Target, an ABM domain-containing protein from Pseudomonadaceae: MQYAEEIHTAIRFAFDPERRQALLEGLAPRLAACLASHQGLLESSLEVGTDGDWLVQRSRWRSPQAAHQALGDGSCGAQLLGEAIWRYGARSVWFE

Starting nanobody: DVQLVESGGGVVQPGGSLRLSCVASGYTFVIYIMGWYRQAPGKEREKVAHIDPRGSTDYADSAKGRFTISRDESKNTVYLQMNSLRPEDTAAYYCRAYNQVFNYDYWGQGTLVTVSS

Folding the sequences together gives this model.
Amino acid sequence: MQYAEEIHTAIRFAFDPERRQALLEGLAPRLAACLASHQGLLESSLEVGTDGDWLVQRSRWRSPQAAHQALGDGSCGAQLLGEAIWRYGARSVWFE
Amino acid sequence: DVQLVESGGGVVQPGGSLRLSCVASGYTFVIYIMGWYRQAPGKEREKVAHIDPRGSTDYADSAKGRFTISRDESKNTVYLQMNSLRPEDTAAYYCRAYNQVFNYDYWGQGTLVTVSS
């Protein structure tokens, strides 16, 4: 039985199809490694759009504080969300 | 860790235009709902415009048709283009960055806009 405090995050990346390889081969492994380095991560998966223009990183966290450690300001996750645009060429990134 | 700095305010005549800029620091700017608010002396601070990470916009009635909010993710900057300015637009204008997931709520220091004949 899971605690009532567990939360889910879904982060959508939108991009032109020409950027798909950069996001899948560059960004995605680094983001997975960042998230996995946090003990509060219970489950995470990457959904890849069949149209070639989106990805969604879905994660389940032990607590809001655990998600904050991984994705809040100053974290490796926050840096990688910015890099999705500035280094890897995504058009936008948001929490669903 | 997000810091917002507004610029572009000034004194203009009625009917004039100004473009406000808000430069954000921090990598997480790209996931924030960004907004412009204003406060005239003796009045409550009010929303002018919002723009979310997807580019979807929302305007106060007083701004519709005259003001345009936009964002440039590559420059960490949000803009407010203000056209057809009126004396009632005179206010301090504030940039806001908001993240509902972690309840971050950041405000800039403001830039003054004066519209006088």

The site combined a helical surface of the target (including Ala67, His68, Leu71, Leu81 and Ile85), a loop bearing Gly72 and Asp73, and a strand bearing Val93, Trp94 and Phe95. All structures and effects here came from a predictive model, and real binding may differ. Nanobody residues are numbered sequentially, without an antibody scheme. Each round was compared with the reference, the best design up to that point.

Round 1 changed arginine 54 to proline in CDR2, where the arginine lay against target Trp94. Predicted binding was essentially unchanged, and the starting design remained the reference. Proline also touched Trp94, suggesting that this contact did not need a positive charge.

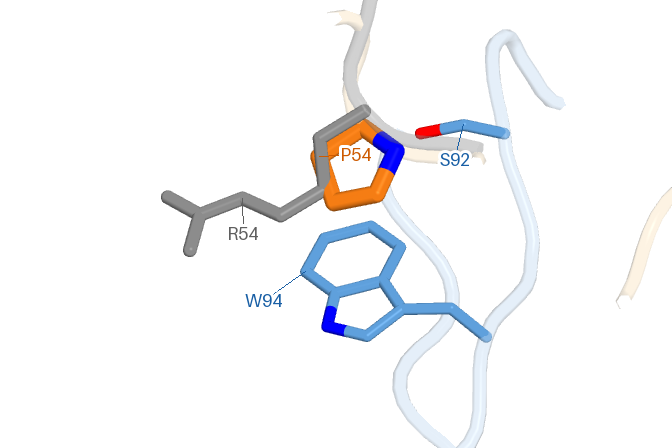
Arginine 54 to proline near Ser92 and Trp94, with the old side chain gray, the new one orange and target residues blue. The close-ups each come from a single predicted structure, whose polar contacts are dashed; the text goes by what most predictions agree on, which may be fewer bonds.

Round 2 made two CDR3 substitutions, asparagine 99 to glutamine and tyrosine 104 to asparagine. Asn99 had no consistent target contact, while Tyr104 lay along target His68, Gly72 and Asp73, hydrogen bonding to His68 and the Asp73 backbone. The pair gave a predicted gain and was carried forward. The longer Gln99 reached target Phe95, as did the nanobody's Phe102, while Asn104 only grazed His68 and Asp73. The tyrosine's hydrogen bonds seemed dispensable, though neither substitution could be credited alone.

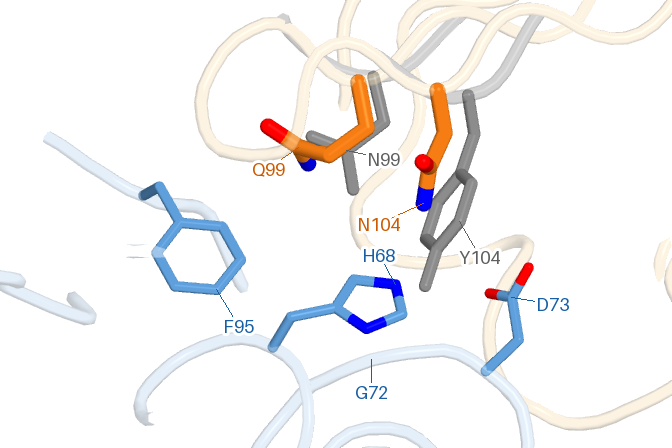
Asparagine 99 to glutamine and tyrosine 104 to asparagine, with target His68, Gly72, Asp73 and Phe95.

Round 3 changed valine 30 to glycine in CDR1. The valine sat against target Leu81, Gly82 and Ile85. Predicted binding was much weaker, and the model could not place the nanobody reliably. Glycine probably left this hydrophobic patch uncovered and loosened the loop.

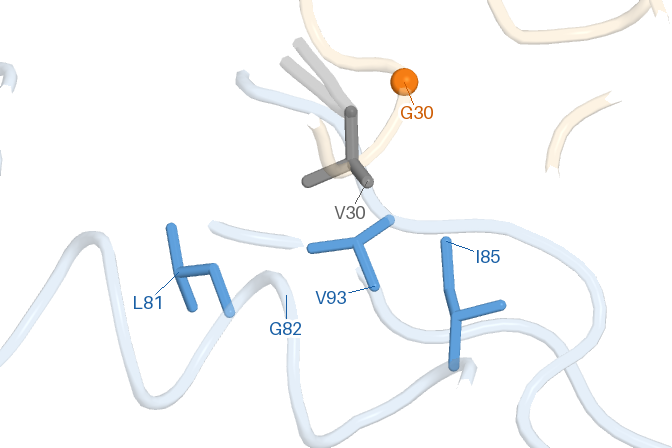
Valine 30 to glycine, with target Leu81, Gly82, Ile85 and Val93.

Round 4 changed phenylalanine 102 to valine in CDR3. The ring touched target Ala67, His68, Leu71, Gly72 and Phe95. A large predicted loss followed. Valine kept Leu71 and Gly72 and made a backbone hydrogen bond to His68, but it appeared too short to cover the surface the ring had spanned.

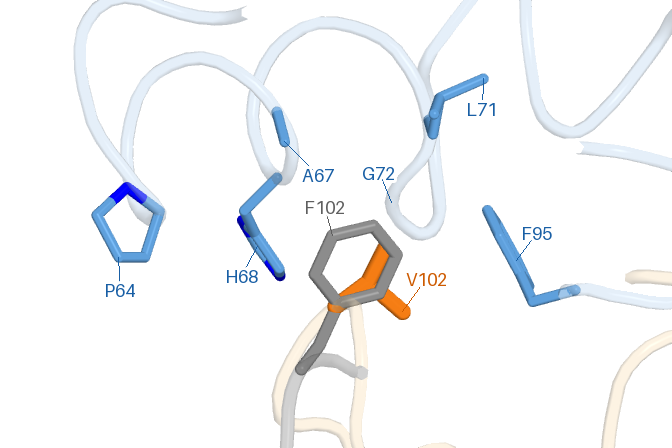
Phenylalanine 102 to valine, with target Ala67, His68, Leu71, Gly72 and Phe95.

Round 5 changed the same phenylalanine 102 to proline. This was expected to reduce affinity sharply, and no dependable binding orientation emerged. Proline lacked the aromatic ring's reach and may also have distorted the CDR3 backbone.

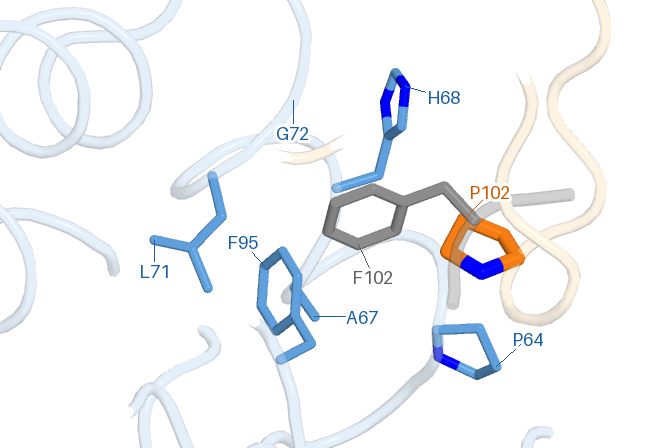
Phenylalanine 102 to proline, overlaid on the reference pose near target His68, Leu71 and Phe95.

Round 6 changed proline 53 to glutamine in CDR2, where the proline rested on target Trp94. Predicted binding was reduced. Glutamine still touched Trp94, so the loss may have reflected the value of proline's compact, rigid ring in shaping the loop.

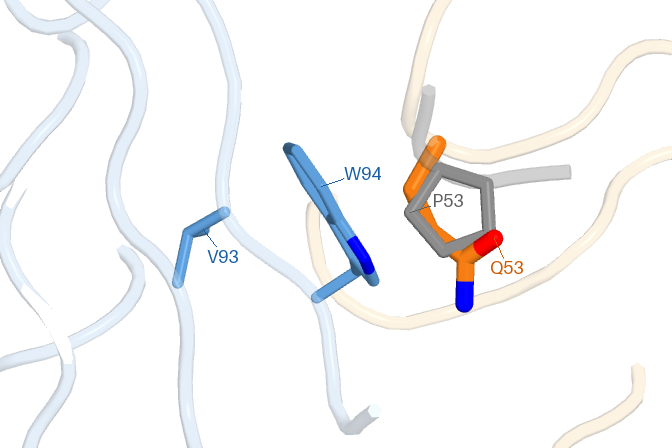
Proline 53 to glutamine, with target Val93 and Trp94.

Round 7 changed isoleucine 31 to threonine in CDR1. The isoleucine contacted target Leu81 and Phe95. Predicted binding was improved, and this design became the reference. Threonine touched Val93 and Phe95. Elsewhere, the nanobody's Tyr27 lost target Gln79, and its Gln99 and Phe102 lost Phe95. The contacts did not readily explain the gain, though a smaller side chain that was still branched may have fitted the strand better.

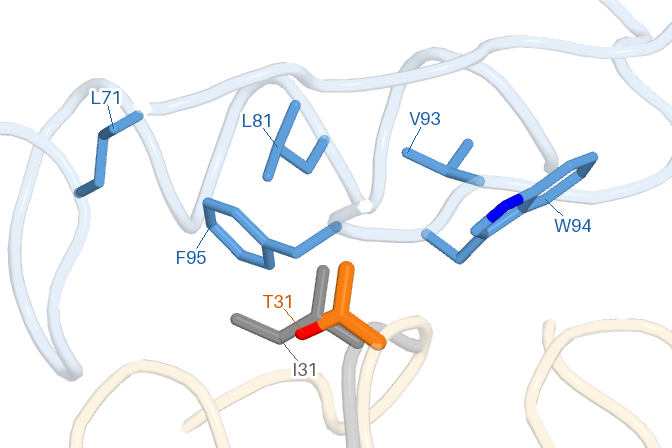
Isoleucine 31 to threonine, with target Leu71, Leu81, Val93, Trp94 and Phe95.

Round 8 changed phenylalanine 102 to tyrosine. The phenylalanine now lay against target Ala67, His68, Leu71 and Gly72. The substitution was predicted to diminish binding greatly. Tyrosine kept all those contacts and added Phe95, while the nanobody's Tyr27 and Gln99 regained their lost contacts. None of this accounted for the drop, but the hydroxyl may have been costly to bury on a largely nonpolar surface.

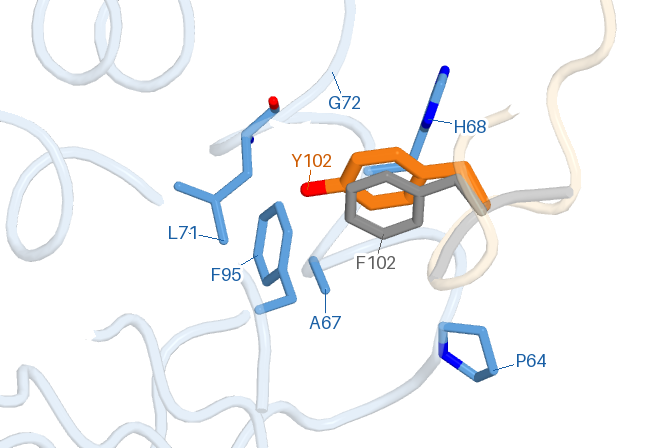
Phenylalanine 102 to tyrosine, with target Ala67, His68, Leu71, Gly72 and Phe95.

Round 9 combined threonine 31 to serine with phenylalanine 102 to leucine. Thr31 touched target Val93 and Phe95, and Phe102 covered the patch around Leu71. Predicted binding was far weaker. Serine lost Val93 and leucine traded Gly72 for Phe95, while the nanobody's Gln99 reached Phe95 and its Asn104 hydrogen bonded to target His68. Both new side chains were smaller, and either could have loosened the fit.

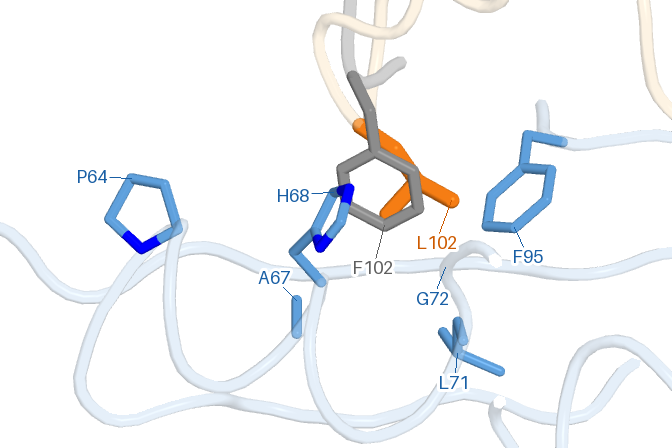
Phenylalanine 102 to leucine, with target Ala67, His68, Leu71, Gly72 and Phe95.

Round 10 paired tyrosine 27 to arginine in CDR1 with phenylalanine 102 to histidine. Tyr27 lay against target Asp73 and Gly74, and Phe102 against the Leu71 patch. The result was a large predicted loss, with the nanobody's placement uncertain. Histidine's polar ring plausibly suited the patch poorly, but its effect could not be separated from the arginine's.

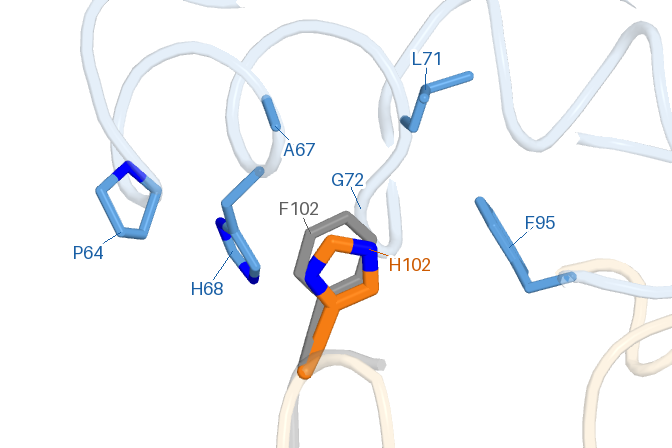
Phenylalanine 102 to histidine, overlaid on the reference pose near target His68, Leu71 and Phe95.

Round 11 changed phenylalanine 102 to serine, replacing the ring that met target Ala67, His68, Leu71 and Gly72. Predicted binding was greatly reduced. Serine touched only His68, presumably leaving the neighboring nonpolar surface bare.

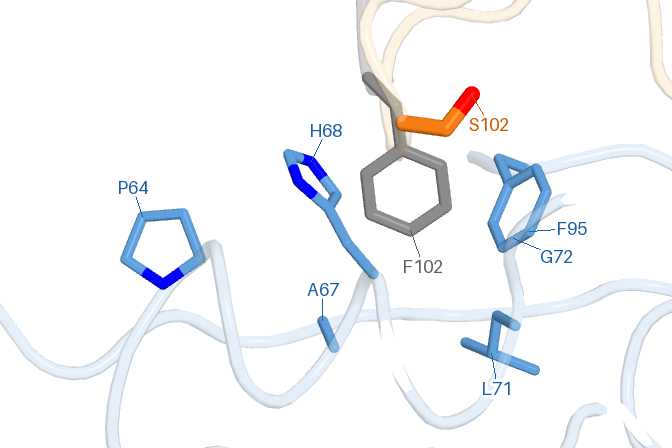
Phenylalanine 102 to serine, with target Ala67, His68, Leu71 and Gly72.

Round 12 changed proline 53 to isoleucine at the contact with target Trp94. It was expected to reduce affinity substantially, and the model found no convincing complex. With both a polar and a hydrophobic replacement faring worse, proline's shape and backbone constraint seemed the likely requirement.

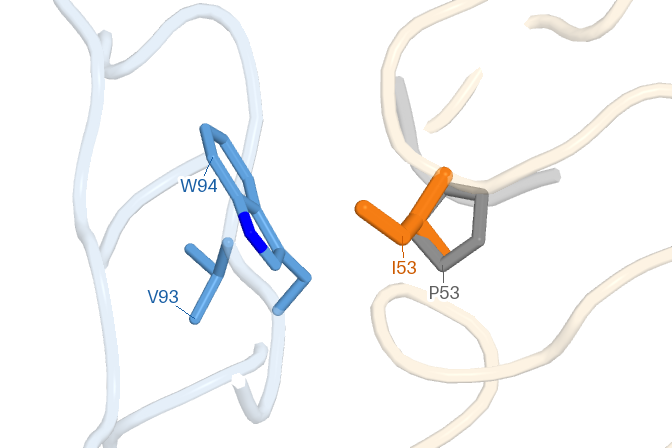
Proline 53 to isoleucine, with target Val93 and Trp94.

Round 13 changed threonine 31 to serine on its own, where threonine touched target Val93 and Phe95. Predicted binding was weaker. Serine kept only Phe95, suggesting that threonine's methyl group supplied useful packing. The loss was milder than in round 9, so Leu102 had probably added to that one.

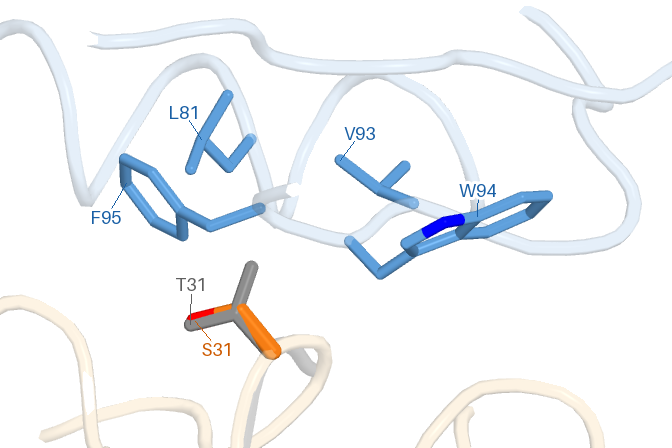
Threonine 31 to serine, with target Leu81, Val93, Trp94 and Phe95.

Round 14 changed tyrosine 27 to valine, where the ring lay against target Asp73 and Gly74. This was predicted to boost binding and became the reference. Valine touched only Asp73, and the nanobody's Thr28 gained a backbone hydrogen bond to that aspartate. Its Val30 moved from target Leu81 and Gly82 to Val93, while its Thr31 moved from Val93 to Leu81. Removing the bulky ring may have let CDR1 settle more snugly.

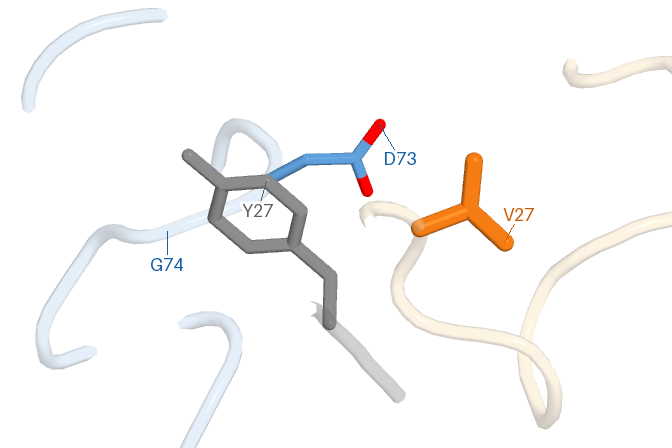
Tyrosine 27 to valine, with target Asp73 and Gly74.

Round 15 combined valine 101 to isoleucine with phenylalanine 102 to glycine in CDR3. Val101 rested on target Phe95, and Phe102 on the Leu71 patch. Predicted binding fell steeply, with no reliable pose. Losing the ring was a likely cause, although the isoleucine was never tested alone.

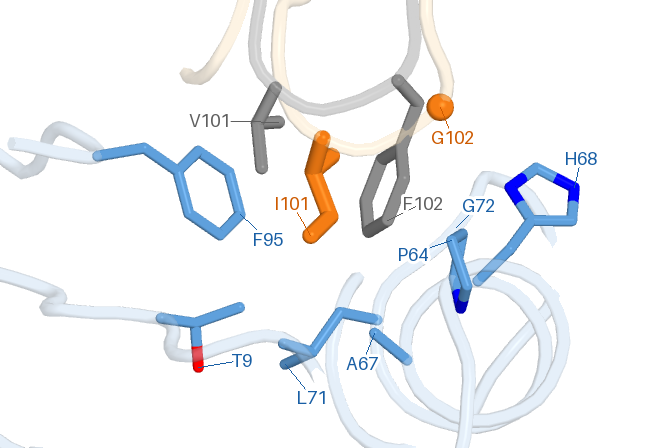
Valine 101 to isoleucine and phenylalanine 102 to glycine, with target His68, Leu71 and Phe95.

Round 16 paired arginine 54 to leucine with phenylalanine 102 to aspartate. Arg54 touched target Trp94, and Phe102 the Leu71 patch. The pair gave a large predicted loss and left the binding orientation unresolved. Since position 54 had tolerated proline, a charge on the nonpolar patch was the likelier cause, though the two were not separated.

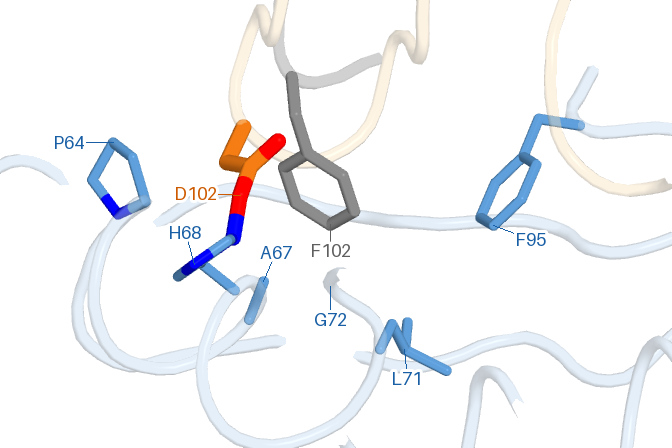
Phenylalanine 102 to aspartate, with target Ala67, His68, Leu71 and Gly72.

The best design was that of round 14, carrying Val27, Thr31, Gln99 and Asn104. Its interface was modelled with confidence, and its predicted binding was much stronger than that of the starting nanobody.

Final sequence: DVQLVESGGGVVQPGGSLRLSCVASGVTFVTYIMGWYRQAPGKEREKVAHIDPRGSTDYADSAKGRFTISRDESKNTVYLQMNSLRPEDTAAYYCRAYQQVFNNDYWGQGTLVTVSS

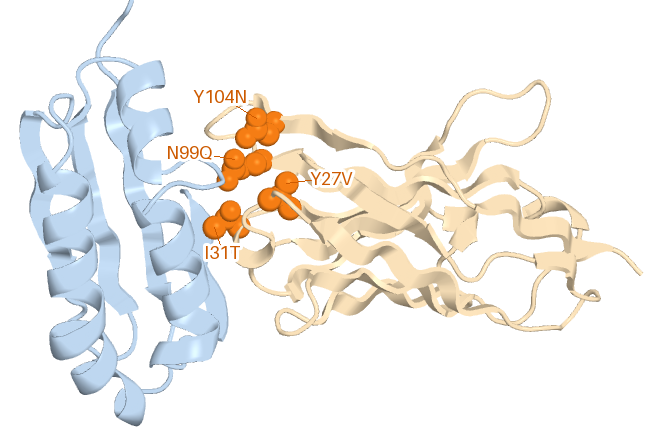
The final complex, with the target pale blue, the nanobody pale orange and the substituted side chains as orange spheres.

The predictions favored phenylalanine at nanobody position 102, against target Ala67, His68, Leu71 and Gly72. Every design that replaced it fared far worse, even with tyrosine. In CDR1, they favored compact branched side chains: Val27 beside target Asp73, Val30 on Ile85 and Val93, and Thr31 on Leu81 and Phe95. The nanobody's Thr28 and Tyr32 hydrogen bonded to target Asp73 and its Val101 rested on Phe95, though none was varied alone. Against target Trp94, the predictions favored proline at 53 and accepted arginine or proline at 54. Gln99 and Asn104 were favored as a pair. They argued against glycine at 30, serine at 31, replacing Pro53 or Phe102, and assuming that more contacts meant a better design.